# Side-chain substitutions in a minibinder against YlqD

The target is the YlqD protein from Bacillaceae, or possibly one domain of it. The site spans a helical surface of mixed hydrophobic and polar residues, a short loop and a neighboring strand.

Target sequence: MKILQTVVVKQILTENSRNELLEKYRSKKRQLEKETDQLRFELRKFEKSKKFQPENVRKHFEKEIQMRQEKIKLLDFQCEQLHMLPLGSELKETEVQALIDVNVGDRWDELVNGKTIIIKDGIVAEIRER

Starting binder sequence: MSKEEKLEKKLEEKVEEFFKEVEETLPDNEELREEIYEIFEEGLEKGEYDEIYRKMSKIAKKLKNIKLAEALFDVMRELFKLIFNEQ

Modelled complex:
Amino acid sequence: MKILQTVVVKQILTENSRNELLEKYRSKKRQLEKETDQLRFELRKFEKSKKFQPENVRKHFEKEIQMRQEKIKLLDFQCEQLHMLPLGSELKETEVQALIDVNVGDRWDELVNGKTIIIKDGIVAEIRER
Amino acid sequence: MSKEEKLEKKLEEKVEEFFKEVEETLPDNEELREEIYEIFEEGLEKGEYDEIYRKMSKIAKKLKNIKLAEALFDVMRELFKLIFNEQ
């Protein structure tokens, strides 16, 4: 009989994988900065074209800018935290599903203890039985 | 189960693993442990993932143990996914 088992996938932190993660976070940060600049430009353009501005319109733009600035701070922290981890750290990337065989006589606790796949620079480096 | 529910369940699993590491690595620092527990209890109850992230970022440099830092990074990655609606 076959059942599904969740398998944890971890990535070893190498200089290469660290740089890939940093670029992912930096790319998201650059996108948020671009959106912030566009919001500031649109607000200034709106204010310039109208003599009277409803306060709720200005506050809406300011809220949207503030939300993005807060997300940028979170990304900066994530980059700092990543630099604090030593190379060789095992970071959980994802989970996958595996089909496993269940036979009469199998130890249930061994079957339900999930396996872990360790990836190093895109290559399966270890399959850990746990 | 919805995408958000899956992310929240995964976050809860990682928080549980993190708290286990906190208990194992900080047995004599009740003040720091209680600060950590309060941050997560309050933020998870209110769904304020940004606040958990922000508060834990200030505490992270006090966490010197490598296994504890790994567990925290895993939690912060799950929080990030919820905050940014990513997988």

The 87-residue binder meets this site mainly through helices 3 and 4. All structures and binding outcomes here are computational estimates, and none has been measured. Each variant is built on and compared with the current lead, initially the starting binder.

## M76G+F80Q

Does M76G+F80Q send predicted binding up, down, or leave it flat? Up, by a large margin. In helix 4, M76 lies against the target's F77 and Q81, a spot glycine only grazes. F80 touches target Y25, K28 and L75, whereas glutamine hydrogen-bonds to K28 and meets L74. Less bulk may let the helix settle better, though neither substitution is isolated. This variant becomes the current lead.

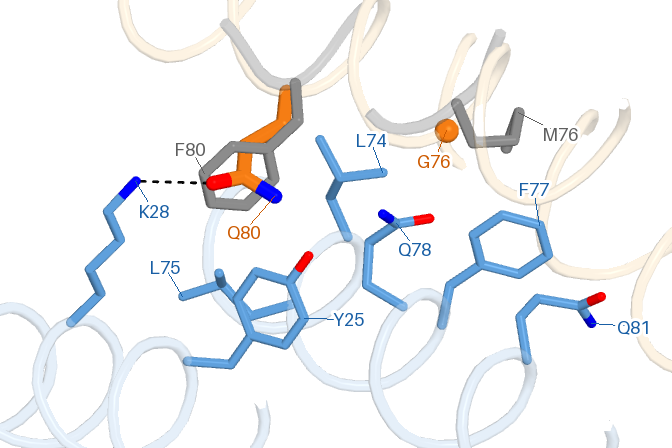
M76G+F80Q near target K28, L74 and F77, with old side chains gray, new ones orange and target residues blue. Here and below, any dashes link polar atoms that lie close in one sampled model; the description keeps to bonds found in a majority of the models.

## A69V+F73I

Is the binder improved by A69V+F73I? It appears not; predicted binding worsens sharply. In helix 4, A69 only brushes target L85, but F73 nestles among target Y25, Q78, Q81, L82, L85 and L91. The variant cannot be placed reliably, so its contacts are unknown. Losing the ring is a plausible cause, as is adding two beta-branched residues, which suit helices poorly.

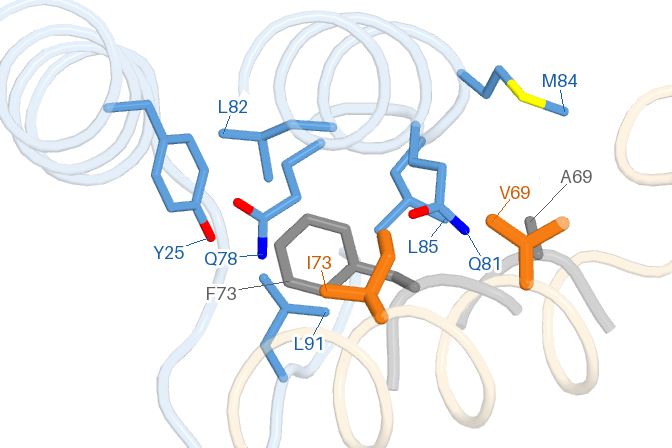
A69V+F73I with target Y25, L82, L85 and L91.

## A69L

True or false: A69L is predicted to favor binding. True, and strongly. Where alanine skims target L85, leucine also reaches Q81 and M84, though still lightly. A longer, helix-friendly side chain may cover this largely hydrophobic patch better, but such faint contacts do not explain the size of the gain. A69L is carried forward.

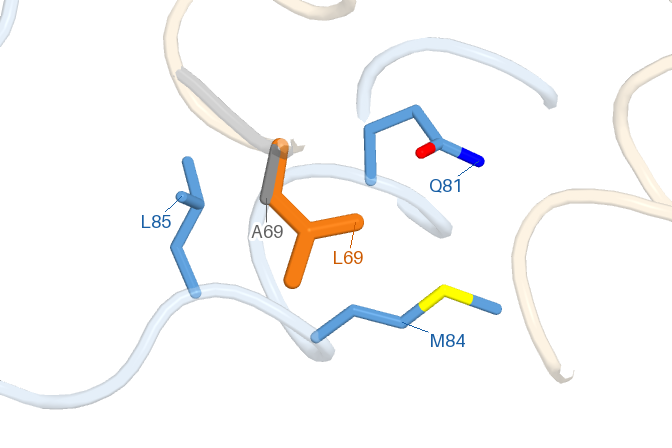
A69L beside target Q81, M84 and L85.

## Y53V+R77Q

Is predicted binding weaker or stronger with Y53V+R77Q? Neither. In helix 3, valine keeps tyrosine's contacts with target L74 and F77 but loses K73. In helix 4, glutamine gives up R77's hydrogen bond to the target's K92 backbone and its salt bridge to E93. Either both changes matter little or they offset each other. The current lead stays.

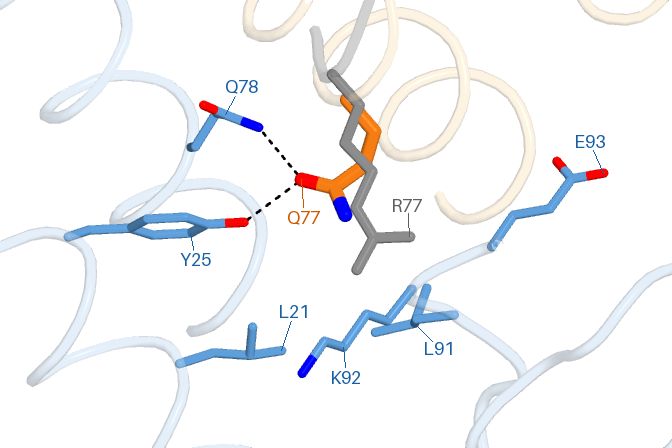
R77Q near target K92 and E93.

## K14E+Y53V

Up, down, or flat: where does K14E+Y53V take predicted binding? Up. K14, in helix 1, sits near the like charge of target K92, and glutamate turns that pairing into a salt bridge. V53 again touches target L74 and F77. The charge reversal is an appealing explanation, but Y53V may contribute, since R77Q could have masked its benefit earlier. Both join the current lead.

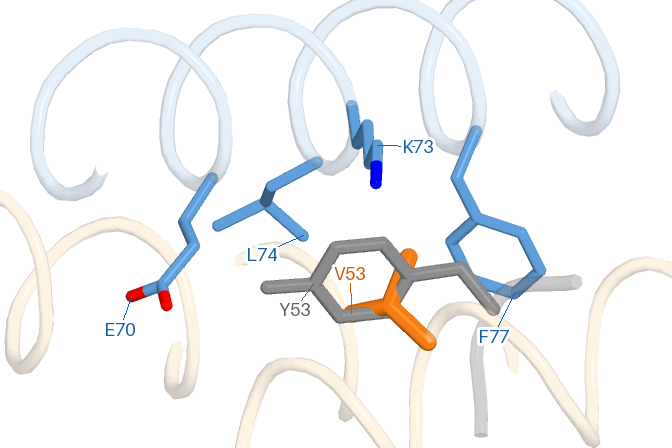
Y53V with target K73, L74 and F77.

## S57Y+I83Q

Does S57Y+I83Q improve the binder? It appears not; modelled binding weakens. Tyrosine in helix 3 keeps serine's contact with target F77 and adds a hydrogen bond to E80. In helix 4, I83 rests against target K71 and L74; glutamine retains L74 and makes a backbone hydrogen bond with K71. However, the binder's R77 loses its salt bridge and Q80 its hydrogen bond, which may outweigh the additions.

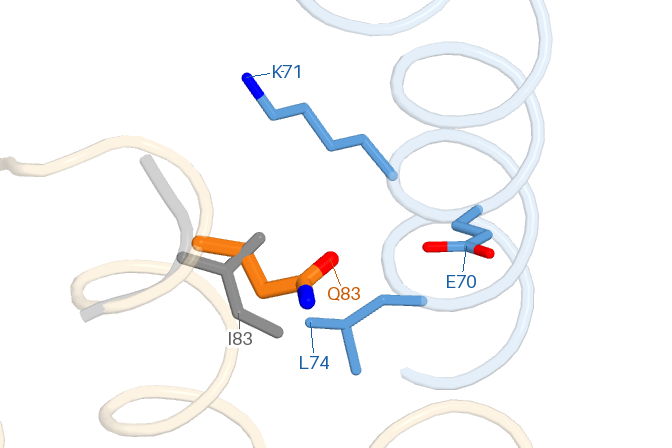
I83Q beside target K71 and L74.

## F84L+E86R

True or false: F84L+E86R is expected to favor binding. False; it is expected to disfavor it. F84, late in helix 4, spans target L32, K71 and L75, while leucine reaches only K71. In the following loop, arginine trades E86's salt bridge with target K28 for a backbone hydrogen bond with K71. Reduced hydrophobic coverage and the lost charge pair could each be costly.

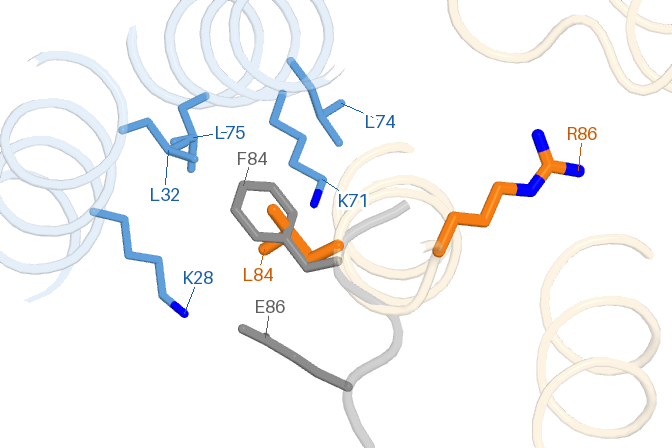
F84L+E86R with target K28, L32, K71 and L75.

## S57P

Weaker or stronger: what is predicted for S57P? Neither. Proline touches target F77 as serine does, and the binder's A60 picks up that ring while V53 lets it go. Proline usually strains a helix, but this position in helix 3 seems to tolerate it in the model. The current lead keeps serine.

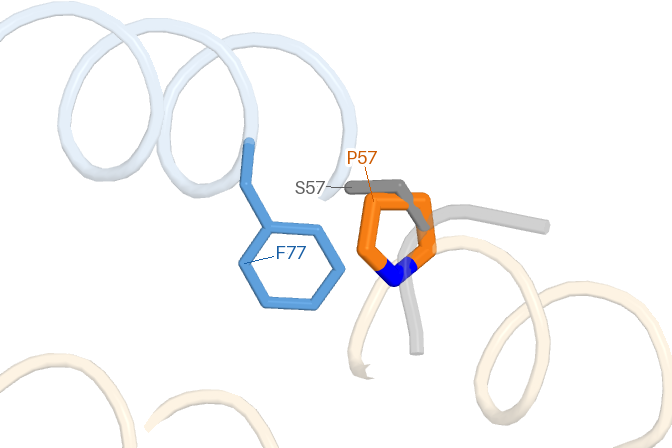
S57P next to target F77.

## E70K+E86D

With E70K+E86D, is computed binding up, down, or flat? Down. The binder's E70, in helix 4, lies along target S89, E90 and L91 and hydrogen-bonds to the E90 backbone. Lysine contacts L85 instead, and the binder's D74 loses its bond to the target's K92 backbone. D86 keeps its negative charge but makes no lasting contact, perhaps being too short to reach target K28.

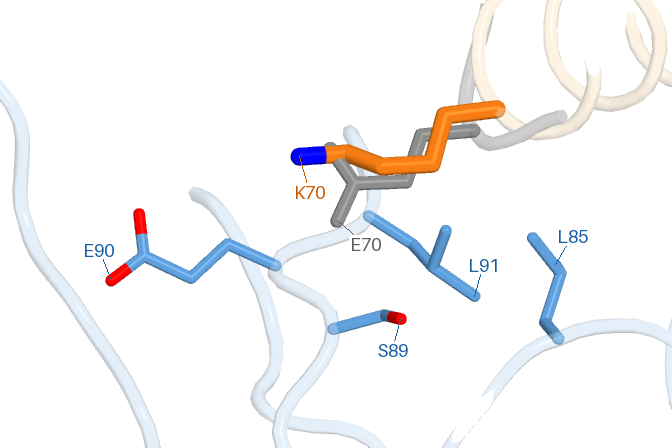
E70K with target L85, S89, E90 and L91.

## I66P+I83T

Is I66P+I83T an improvement? It appears not; predicted binding is essentially unchanged. Proline in helix 4 meets target P86 as isoleucine does, and threonine preserves I83's contacts with target K71 and L74. The binder's R77 and Q80 lose polar links while D50 and S57 gain others, possibly in compensation. Neither substitution is kept.

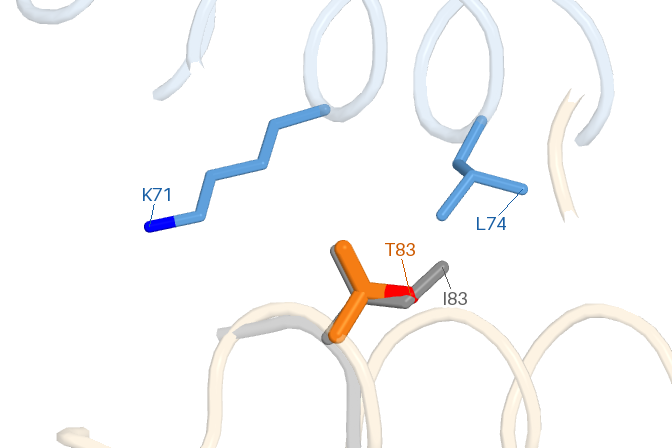
I83T against target K71 and L74.

## E70Y

True or false: the model expects E70Y to favor binding. False; predicted binding declines. Tyrosine touches target L85 and hydrogen-bonds to S89, but abandons E90 and L91, including the backbone bond. The binder's F73 also slips away from target Y25 and Q78. This lone substitution suggests that glutamate's hold on the strand helps seat helix 4.

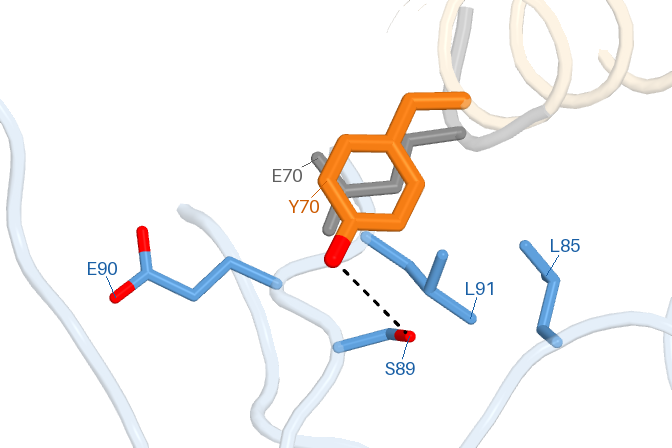
E70Y near target L85, S89, E90 and L91.

## E70D+E86K

Is the binder with E70D+E86K predicted to be weaker or stronger? Much weaker. Aspartate hydrogen-bonds to target S89 but no longer engages E90 or L91, so charge alone seems insufficient here. K86 cannot form the salt bridge with target K28 and only grazes M67 and K71. Weakening two distant parts of the interface together may account for the steep drop.

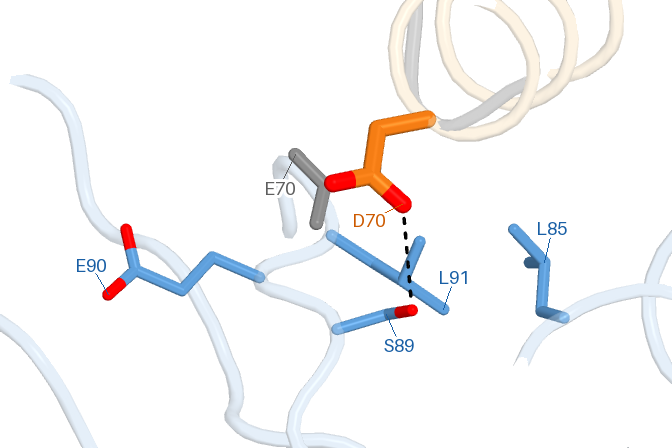
E70D with target S89, E90 and L91.

## E14D+F84Y

Does predicted binding go up, down, or stay flat with E14D+F84Y? Down. D14 keeps the salt bridge to target K92 but loses glutamate's close packing. Y84 leaves target L32 and L75 and only skims K71, while the binder's Q80 and E86 both release target K28. The added hydroxyl may fit poorly among the leucines, though E14D could share the cost.

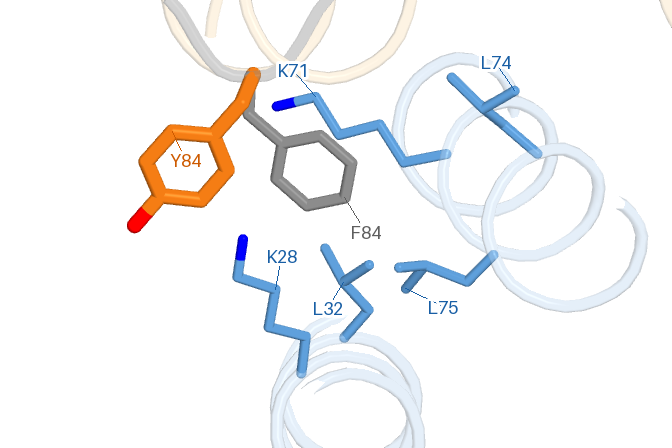
F84Y among target K28, L32, K71 and L75.

## V53M+L72V

Is the binder better for V53M+L72V? It appears not; modelled binding holds about level. Methionine covers target L74 and F77 just as valine does. In helix 4, V72 retains leucine's contact with target F77 but drops Q81. Both positions seem to accept hydrophobic side chains of different sizes. The current lead is unchanged.

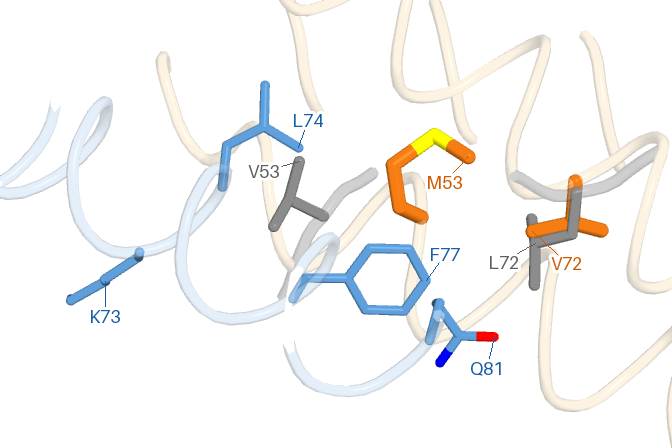
V53M+L72V with target L74, F77 and Q81.

## L72W+F73Y

True or false: L72W+F73Y would favor binding in the model. False; it would disfavor it. W72 keeps target F77 and Q81 and adds a backbone hydrogen bond with Q81. Y73 stays against target L82, L85 and L91 and hydrogen-bonds to Y25, but loses Q78. The binder's R77 salt bridge also disappears. Extra bulk may shift the helix, although the contacts do not single out either substitution.

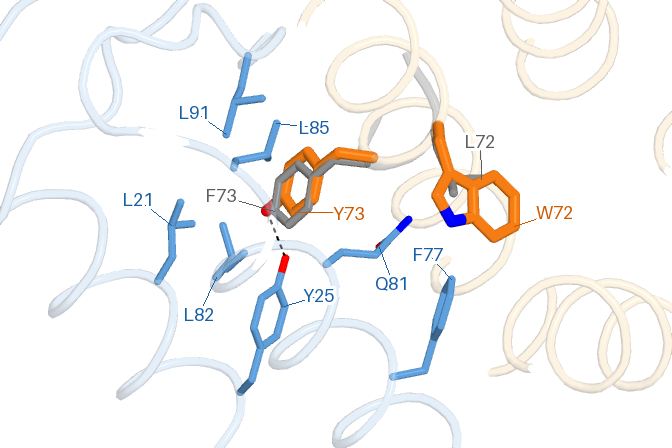
L72W+F73Y with target Y25, F77, Q81, L82 and L91.

## D74F+G76H

Weaker or stronger: how is D74F+G76H expected to bind? Weaker. In helix 4, F74 still touches target K92, but its ring cannot reproduce aspartate's hydrogen bond to that backbone. Where glycine skims target L74 and Q78, histidine hydrogen-bonds to Q81. The lost strand bond or renewed crowding at position 76 may be responsible, and the variant is set aside.

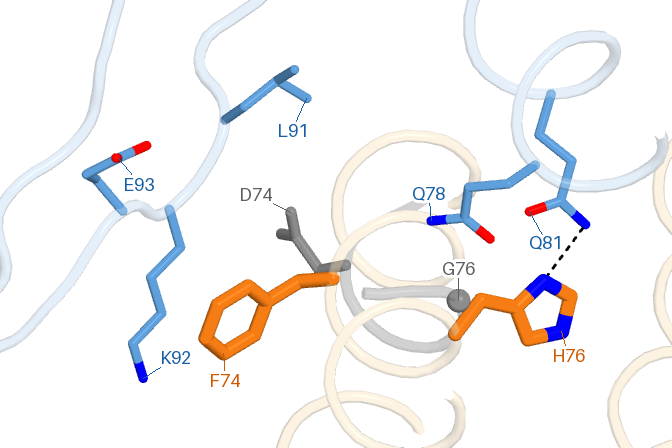
D74F+G76H near target Q78, Q81 and K92.

## What the predictions favor against YlqD

The best design carries K14E+Y53V+A69L+M76G+F80Q. It has a confidently modelled interface and is predicted to bind far better than the starting binder.

Final binder sequence: MSKEEKLEKKLEEEVEEFFKEVEETLPDNEELREEIYEIFEEGLEKGEYDEIVRKMSKIAKKLKNIKLLEALFDVGRELQKLIFNEQ

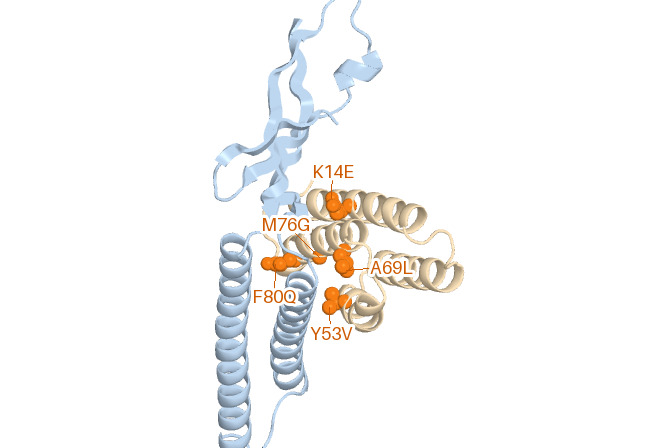
The final complex, with the target pale blue, the binder pale orange and side chains that differ from the start as orange spheres.

Helix 4 carries most of the interface. The predictions favor phenylalanine at binder position 73, among target Y25, L82, L85 and L91, and at 84, against target L32, K71 and L75. They also favor leucine at 69 beside target L85, and glycine at 76 paired with glutamine at 80.

Around this core, the favored polar groups have both suitable chemistry and enough reach. Binder E70 and D74 hydrogen-bond to the target strand's backbone, while binder E14 and E86 pair with target K92 and K28, respectively. Binder positions 53, 57, 66, 72, 77 and 83 seem more permissive, at least for certain replacements.

The predictions argue against replacing either phenylalanine, even with tyrosine, shortening or reversing the interface glutamates, and putting bulk back at position 76. Most of these cautions rest on paired substitutions; only the cost of E70Y is isolated. A new hydrogen bond is no guarantee of a predicted gain, especially when it comes at the expense of existing contacts.